The target was an SRPBCC family protein from Thermoleophilia.

Target sequence: MLGFSVLERSVTLDAPIDEVFRFHLDTRNAPLISPGNNEFVEIAGDFPVHLGSFVRLRVRQKPMPFAQTWVVRIADLEEPTLVTDVAERSPFAYWRHEHHFASDAAGGTVMTDHLEYRLPLGPLGVLADRLLVRHMLDRIFTERHRRTREHFATAP

Starting minibinder: DLELTDDQMIALLRVAIEQMRRNGPDSPDTRRRAAYLERLLRDAADAPDRRERRRLLRGFFDNPEKREELAMAIFSPAPY

Structure prediction before any mutation:
Amino acid sequence: MLGFSVLERSVTLDAPIDEVFRFHLDTRNAPLISPGNNEFVEIAGDFPVHLGSFVRLRVRQKPMPFAQTWVVRIADLEEPTLVTDVAERSPFAYWRHEHHFASDAAGGTVMTDHLEYRLPLGPLGVLADRLLVRHMLDRIFTERHRRTREHFATAP
Amino acid sequence: DLELTDDQMIALLRVAIEQMRRNGPDSPDTRRRAAYLERLLRDAADAPDRRERRRLLRGFFDNPEKREELAMAIFSPAPY
């Protein structure tokens, strides 16, 4: 595959790896850690997910007046270190999102999001990525990591 | 070059309008947002010269809030 972009971000969470991993197997938890402008119109699937599960999401990013539909498949699942979703239906031409988890020395978890993506639109998509989409995705993942850290910091 | 040409700006606006038509609800708000972008395209097409066309398109694309709204209209990332 030629021309996909990579975004990778890590965060350290104050929670054991099994707790963090199980949290990510239930997509109904997504509203707890997503940016505040994301409205989840629909989250459909069988939870917790397993290898080969399909999840349908309809998400509205305020102030946009409509939701976009995502159908993802769980392409990798290795408990407690890896879960990967690939898009079967999305606005992107290619979307592969790996969630990596590792224990740290303090009993917490380092979570790494590794995202591979490609925009449609050929060469225009490369420019749209550089000027529009990469900045949006960077903001979204930064905010998700902050909210994820806060979520586990307040958990009993 | 990181700077968009007029044709590239026009192409991105057209993609956003198509996304609203395909994936948006039939609602007054969706129609209003699509109409805004369609008006921008019409004003650019009716501009008396290339300089005015570029000024109109740049007025939209140089606004960080408008760029992010355009990105969201075209590309909504998975929430997890």
């Amino acid at each position: 595959m030629l021309g996909f972009s990579v975004l990778e971000r890590s965060v350290t969470l104050d929670a054991p790896i099994d707790e963090v991993f199980r949290f990510h197997l239930d997509t109904r938890n997504a509203p707890l850690i997503s940016p505040g402008n994301n409205e989840f119109v629909e989250i459909a699937g069988d939870f917790p997910v397993h290898l080969g599960s399909f999840v349908r999401l309809r998400v509205r990013q305020k102030p946009m007046p409509f939701a976009q539909t995502w159908v993802v498949r769980i392409a990798d699942l290795e408990e407690p270190t890896l879960v990967t979703d690939v898009a079967e239906r999305s606005p992107f031409a290619y979307w592969r999102h790996e969630h990596h988890f590792a224990s740290d020395a303090a009993g917490g978890t380092v979570m790494t999001d590794h995202l591979e993506y490609r925009l449609p639109l050929g060469p225009l998509g490369v420019l749209a990525d550089r000027l529009l989409v990469r900045h949006m995705l960077d903001r979204i993942f930064t905010e998700r990591h902050r909210r994820t850290r806060e979520h586990f910091a307040t958990a009993p | 070059d990181l700077e968009l040409t007029d044709d590239q700006m026009i192409a991105l606006l057209r993609v956003a309008i198509e996304q609203m038509r395909r994936n948006g609800p039939d609602s007054p708000d969706t129609r209003r947002r699509a109409a805004y972008l369609e008006r921008l395209l019409r004003d650019a097409a009716d501009a008396p010269d290339r300089r005015e066309r570029r000024r109109l398109l740049r007025g939209f694309f140089d606004n960080p809030e408008k760029r992010e709204e355009l990105a969201m209209a075209i590309f909504s990332p998975a929430p997890y």

All structures and outcomes here are computer predictions, not measurements.

The first mutant was Asn23→Leu + Pro77→Val, in the binder's helix 1 and C-terminal loop. The starting design had no reliable placement on the target, so neither old residue had assignable contacts. With these swaps, the complex was predicted to form more readily, and the mutant became the reference, the design on which further swaps were made. Leu23 rested on target Phe66, while Val77 sat among target Phe92, Met136, Leu137 and Ile140, its backbone hydrogen-bonded to target Gln61. Both probably helped by covering greasy surface, though their shares could not be separated.

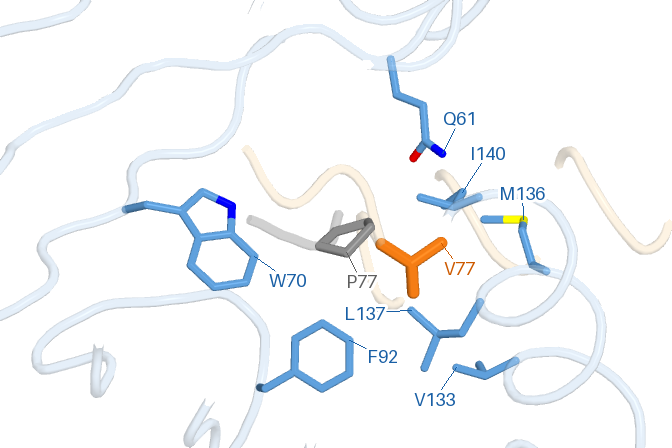
Pro77→Val near target Gln61, Phe92, Met136 and Leu137, with the old side chain gray, the new one orange and target residues blue. In every panel, a dashed line is a polar contact in that particular model; the description keeps to bonds found in a majority of the models.

Next came Leu2→Phe + Leu12→Tyr + Val77→Ala + Ala78→Glu. The binder's Leu2 and Leu12 had covered a helical stretch of the target at Leu124, Leu127, Arg130 and Leu131. Binder Val77 had occupied its hydrophobic patch, with Ala78 against target Val59 and Gln61. Introducing the set lowered predicted binding sharply, leaving no dependable pose. Shrinking the valine and placing a charge beside it may have spoiled the loop's packing, but the bulkier aromatics were also suspects.

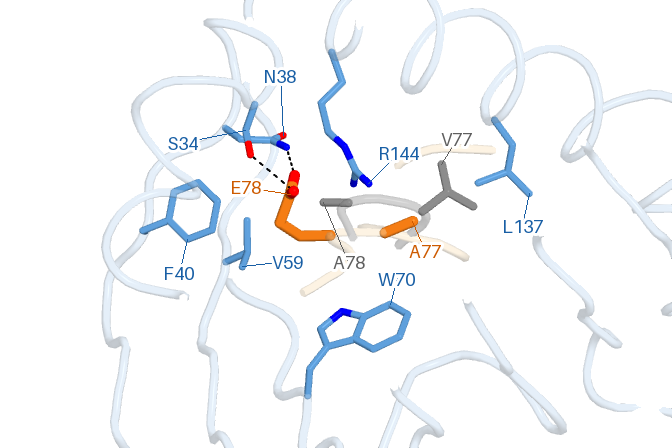
Val77→Ala + Ala78→Glu, with target Val59, Trp70, Leu137 and Arg144.

Ala71→Arg + Ser76→Thr changed a helix 4 residue lying on target Met136 and a loop residue against target Gln68 and Pro91. This variant was modelled to bind far worse and could not be placed with confidence. Both swaps added bulk at contact points, so crowding was a plausible cause.

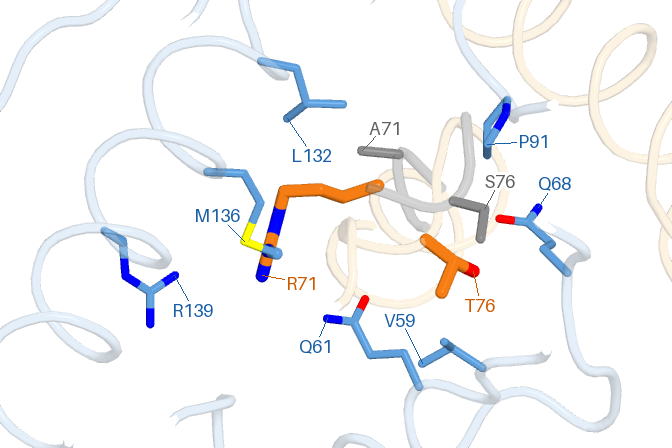
Ala71→Arg + Ser76→Thr, with target Gln68, Pro91, Met136 and Arg139.

Leu23→Phe altered only the helix 1 residue resting on target Phe66. Its effect on predicted binding was a large reduction, and no convincing complex remained. Aromatic rings can stack well, but this site apparently suited leucine's smaller, more flexible side chain.

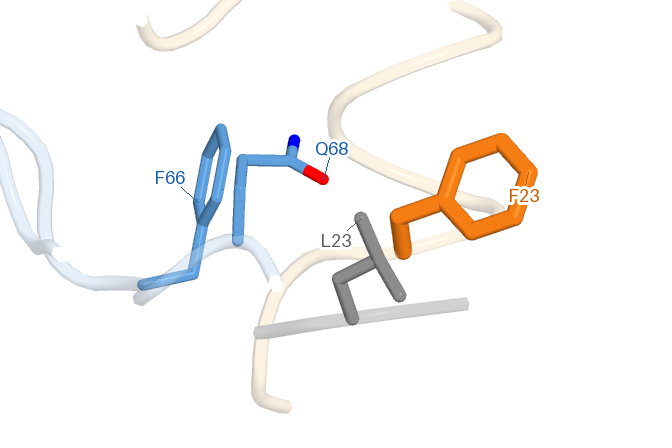
Leu23→Phe beside target Phe66 and Gln68.

Glu69→Phe + Met72→Ser + Val77→Ile + Tyr80→Val reworked helix 4 and the tail. Binder Glu69 and Met72 had shared target Met64, and Val77 had lain on its usual patch. Tyr80 had touched target Thr27, Phe40, Leu57 and Val72 and hydrogen-bonded to target Asp85. With all four swaps, the complex was predicted to form about as readily, so the reference stayed. The pose shifted: Phe69 covered target Pro63 and Met64, Ser72 hydrogen-bonded to the backbone of target Lys62, Ile77 moved to target Val59, and Val80 made only glancing contact. Gains and losses may have cancelled.

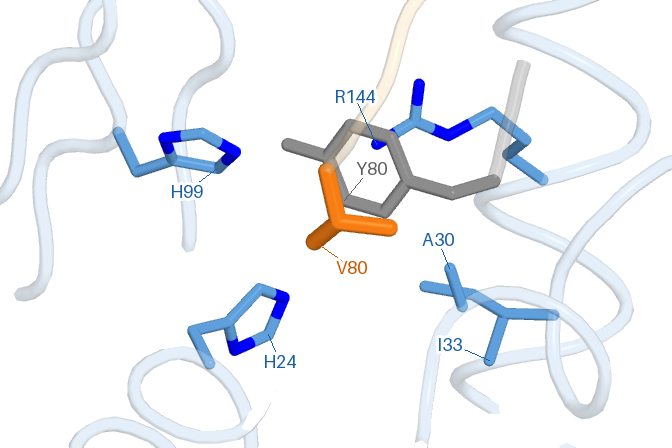
Tyr80→Val near target His99 and Arg144, with the old binder laid onto the new pose.

In Leu23→Ile + Thr30→Gln, the leucine had contacted target Phe66 and the helix 2 threonine had grazed target Pro65. Introducing the pair cut computed binding heavily, with no trustworthy pose left. Isoleucine branches closer to the backbone than leucine and might have fitted poorly, although the glutamine could equally have been responsible.

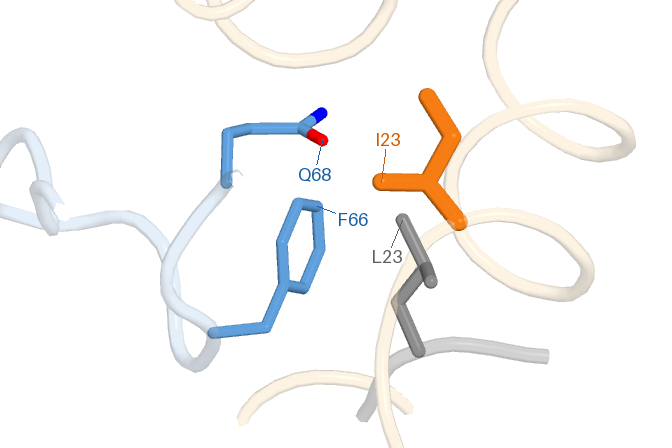
Leu23→Ile beside target Phe66 and Gln68.

Thr30→Ile changed just that lightly engaged threonine near target Pro65. For this variant, the interface was predicted to bind worse. Ile30 did press against target Pro65 and Phe66, but binder Pro25 and Arg33 lost touch with that proline, and Arg33 gave up its hydrogen bond to the backbone of target Pro63. The larger side chain seemed to gain contact at its neighbours' expense.

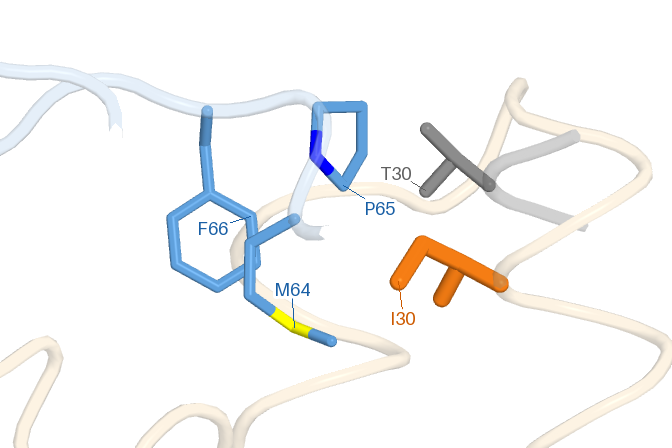
Thr30→Ile, with target Met64, Pro65 and Phe66.

Ala73→Arg replaced a helix 4 residue that had only brushed target Met64 and Phe66. Judged against the reference, the effect was a steep reduction in predicted binding, with no settled placement. A long, charged side chain probably had neither room nor a partner beside those nonpolar residues.

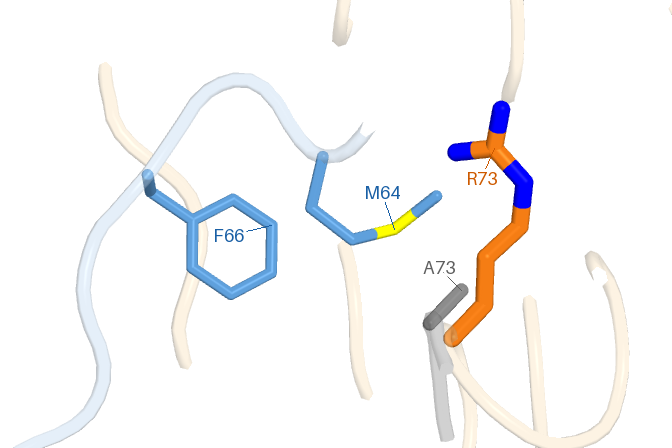
Ala73→Arg beside target Met64 and Phe66.

Pro79→Trp changed the tail residue lying against target Trp95 and Ile140. Upon this swap, the modelled complex formed far less readily, and its arrangement became uncertain. The indole was probably too large for the space, however hydrophobic the surroundings.

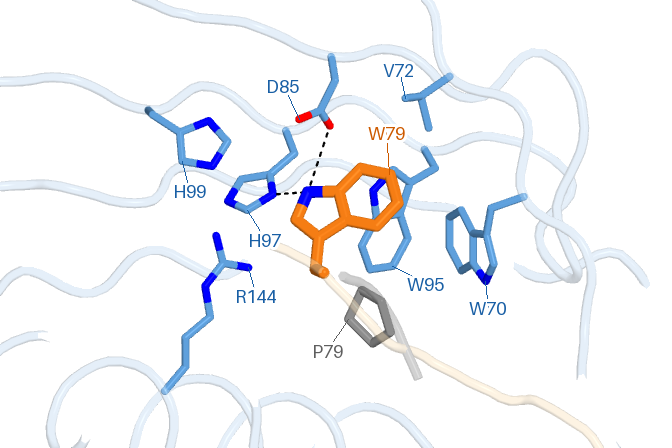
Pro79→Trp among target Trp70, Trp95, His97 and Arg144.

Leu2→Lys + Glu68→Asp + Phe75→Pro + Val77→Ala revisited the hydrophobic contacts at binder positions 2 and 77 and altered helix 4. There, Glu68 had formed a salt bridge with target Arg139, and Phe75 had nestled among target Leu119, Pro120, Leu121, Ala128 and Val133. Introducing these swaps greatly lowered expected binding, and no reliable pose emerged. Losing so much nonpolar contact was a likely cause, and proline may also have distorted the helix.

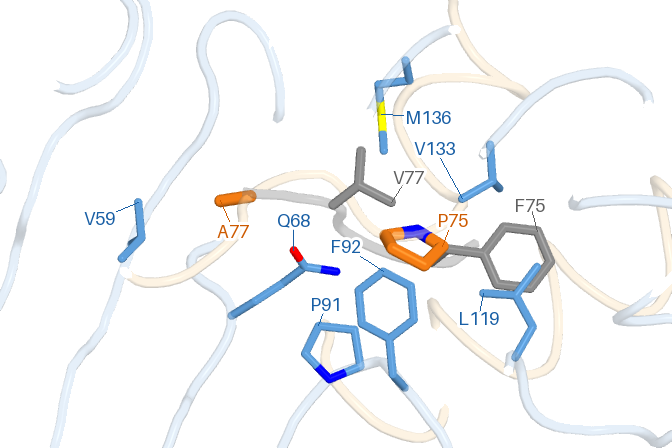
Phe75→Pro + Val77→Ala, with target Phe92, Leu119, Val133 and Met136.

Arg50→Glu + Tyr80→Ile paired a helix 3 position lacking steady target contact with the terminal tyrosine that had hydrogen-bonded to target Asp85. This variant was predicted to bind better and became the reference. Ile80 lost that bond but still touched target Thr27, Leu57 and Asp85, with backbone hydrogen bonds to target His99 and Arg144. Binder Leu23 also reached target Gln68. The smaller terminal residue may have seated the tail better, though Glu50, still without steady contact, could have contributed indirectly.

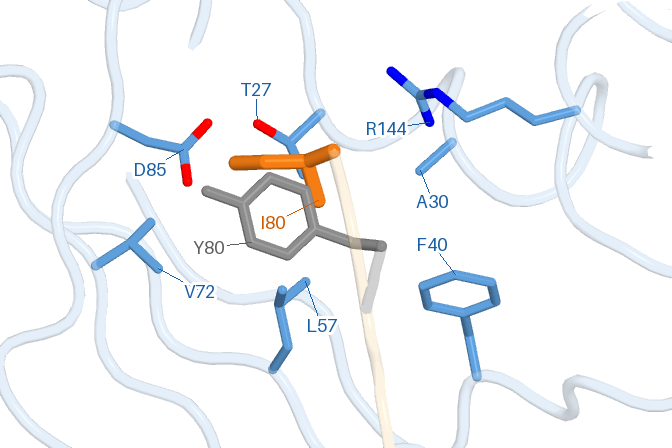
Tyr80→Ile among target Thr27, Leu57, Asp85 and Arg144.

Then came Gln8→Asp + Glu68→Asp + Ser76→Gly + Pro79→Ala. Binder Gln8 had touched target Leu124 and Leu127, Glu68 target Met136 and Arg139, Ser76 target Gln68, and Pro79 target Trp95, Ile140 and Phe141. The effect on computed binding was an improvement, and all four swaps were carried forward. Asp8 stayed on target Leu124, Asp68 kept the salt bridge, and Ala79 still met target Trp95 and Phe141. Gly76 only skimmed the surface, while binder Met72 gained a backbone hydrogen bond to target Gln68 and Val77 reached target Val133. A slimmer, more flexible tail may have settled more easily, but no swap was tested alone.

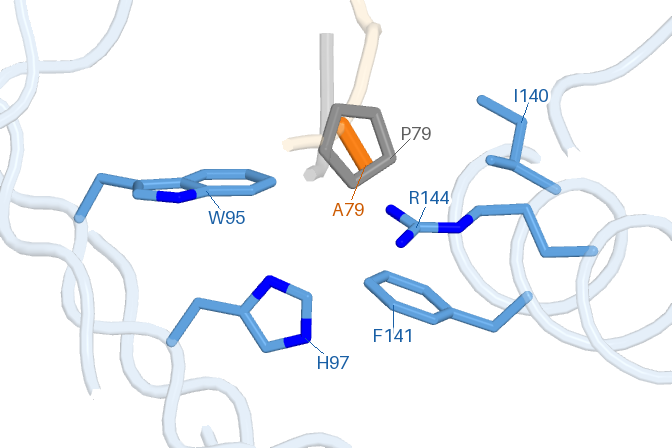
Pro79→Ala, with target Trp95, Ile140 and Phe141.

Glu3→Arg + Phe75→Leu changed an N-terminal residue grazing target Leu131 and the ring lodged by target Leu119, Pro120 and Leu121. With this pair, the complex was predicted to form much less readily. Arg3 found no lasting partner, and Leu75 touched target Phe92, Leu119 and Val133 but no longer Pro120, Leu121 or Ala128. The pose shifted, taking binder Asp8 and Leu12 off target Leu124. Leucine probably could not span the patch that the ring had covered.

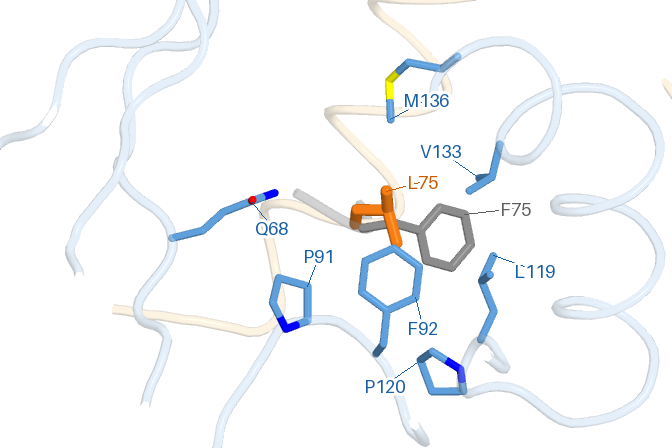
Phe75→Leu among target Phe92, Leu119, Pro120 and Val133.

Thr30→Ala returned to the helix 2 residue at the edge of target Pro65. Introducing it raised predicted binding, making this mutant the reference. Ala30 still hardly met that proline, while binder Asp29 gained contact with it and binder Met20 and Pro25 lost theirs. These contacts did not clearly explain the gain. Together with the isoleucine result, it suggested a preference for a small residue here, perhaps helped by alanine's strong helix propensity.

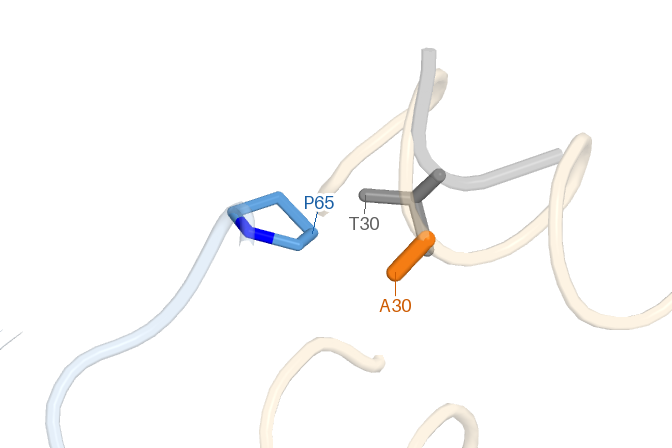
Thr30→Ala beside target Pro65.

In Glu3→Asp + Arg33→Tyr, the glutamate had brushed target Leu131, while the helix 2 arginine had lain on target Pro65 and hydrogen-bonded to the backbone of target Pro63. For this variant, the modelled interface bound far worse. Neither new residue held a steady contact, and binder Glu69 lost target Pro63. Tyrosine likely could not reproduce arginine's flexible reach to the backbone, although the other swap was not ruled out.

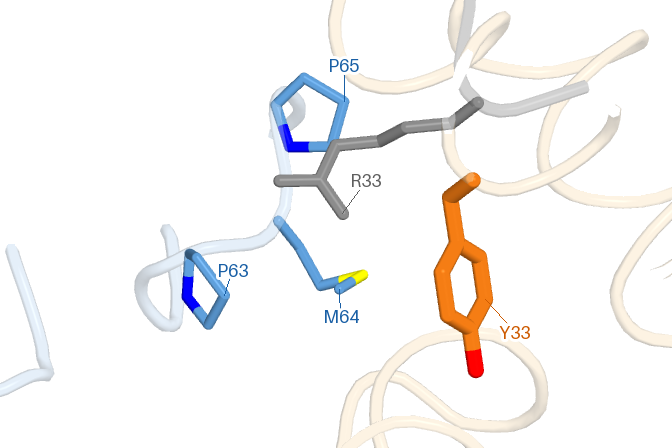
Arg33→Tyr, with target Pro63, Met64 and Pro65.

Asp29→Glu + Met72→Gln changed a helix 2 residue on target Pro65 and a helix 4 residue between target Gln61, Met64 and Met136. The predicted effect was roughly neutral, and the reference was kept. Glu29 stayed on the proline. Gln72 lost target Met64 but retained the methionine's other contacts, and binder Arg33 let go of target Pro63 and Pro65. Glutamine, similar in length to methionine, seemed an adequate stand-in here.

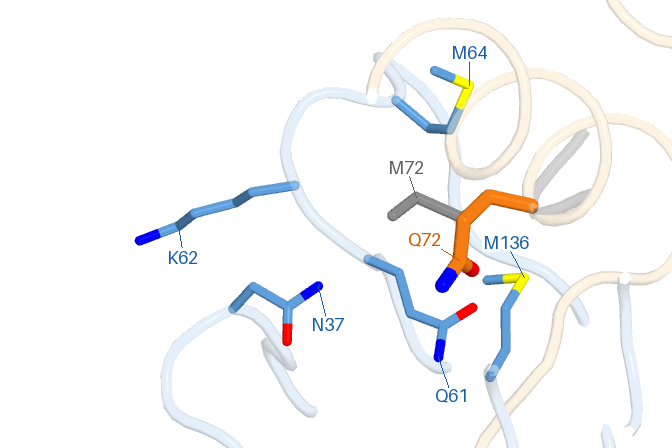
Met72→Gln among target Gln61, Met64 and Met136.

Asp8→Gln + Leu23→Asn + Gly76→Ser + Val77→Met restored three starting residues and lengthened a tail side chain. Binder Asp8 had touched target Leu124, Leu23 target Phe66 and Gln68, and Val77 target Val133, Met136 and Leu137, with Gly76 only lightly engaged. Upon these swaps, the computed complex formed far less readily and had no credible pose. Both residues from the first mutant were gone, so lost hydrophobic fit was a reasonable guess.

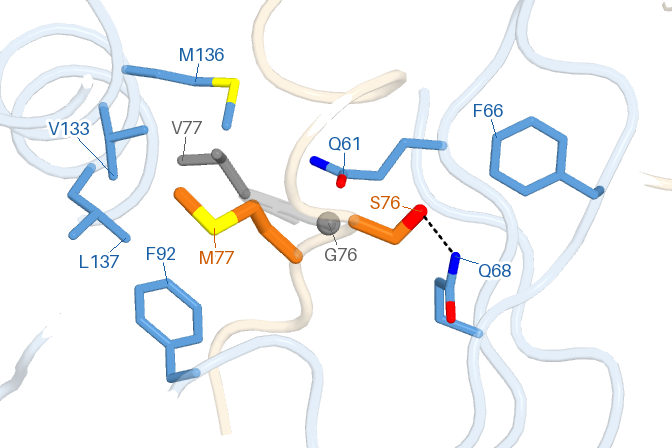
Gly76→Ser + Val77→Met, with target Gln68, Val133, Met136 and Leu137.

Met20→Val + Met72→Gln replaced the helix 1 methionine on target Phe66 and the helix 4 methionine spanning target Gln61, Met64 and Met136. Introducing both lowered predicted binding severely. Val20 still reached target Phe66, but Gln72 kept only target Met64, and binder Phe75 slipped from target Leu121 and Ala128. Since Gln72 had been tolerated earlier, suspicion fell on valine, which is shorter and a poorer helix former, or on the combination.

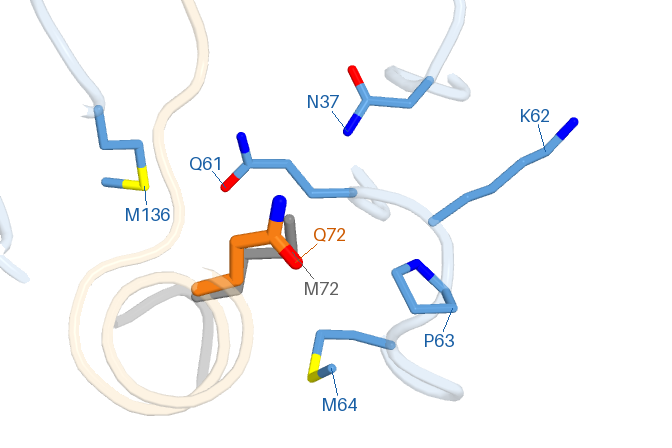
Met72→Gln, with target Gln61, Pro63, Met64 and Met136.

Glu3→Tyr + Arg33→Asp again changed the residue skimming target Leu131 and the arginine on target Pro63 and Pro65. This variant was expected to bind far worse. Tyr3 made no consistent contact, and Asp33 touched target Met64 and Pro65 without the hydrogen bond. The pose shifted, moving binder Leu12 from target Leu124 to target Ala128, Leu131 and Leu132. Aspartate cannot replace arginine as a donor, which may have mattered, though that bond had also vanished in a neutral mutant.

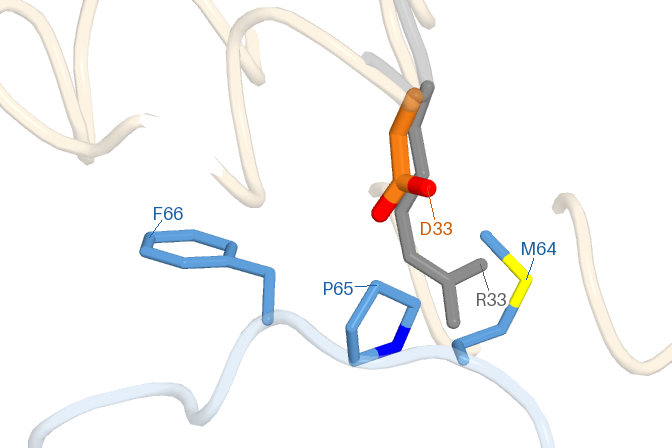
Arg33→Asp near target Met64, Pro65 and Phe66, with the old binder laid onto the new pose.

The best design overall was the reference established by Thr30→Ala, with a confidently modelled interface and far better predicted binding than the start. It carried Gln8→Asp + Asn23→Leu + Thr30→Ala + Arg50→Glu + Glu68→Asp + Ser76→Gly + Pro77→Val + Pro79→Ala + Tyr80→Ile.

Final sequence: DLELTDDDMIALLRVAIEQMRRLGPDSPDARRRAAYLERLLRDAADAPDERERRRLLRGFFDNPEKRDELAMAIFGVAAI

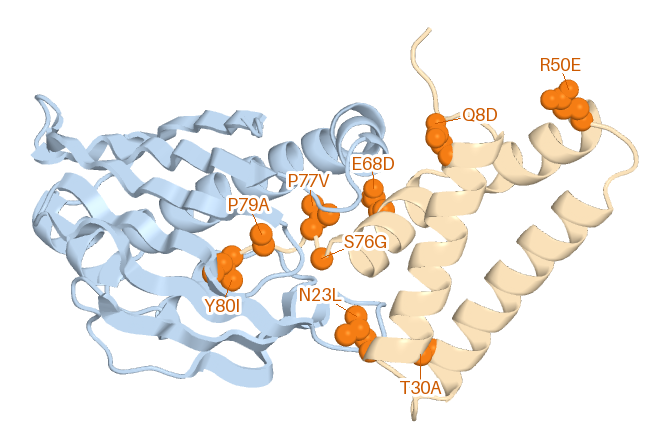
The final complex, with the target pale blue, the binder pale orange and side chains that differ from the start as orange spheres.

For this target, the predictions favored hydrophobic side chains of closely matched size. Binder Leu23 and Met20 covered target Phe66, Phe75 spanned the patch around target Leu119 and Leu121, and Val77 lay on target Val133, Met136 and Leu137. Binder Ile80 met target Leu57 and Trp70, while the binder's N-terminal leucines covered target Leu124, Leu127 and Leu131. Around these, the favored designs kept an acid at binder position 68 facing target Arg139, an arginine at 33 beside target Pro63, and a methionine at 72, where glutamine was tolerated in one setting.

Small residues were favored at binder position 30 and, on evidence from combined swaps, at 76 and 79. The clearest things to avoid were added bulk at binder positions 23, 30 and 79, and arginine at 73. Replacing Phe75 or Arg33, or shrinking Val77 to alanine, also went with large predicted losses, though always alongside other swaps.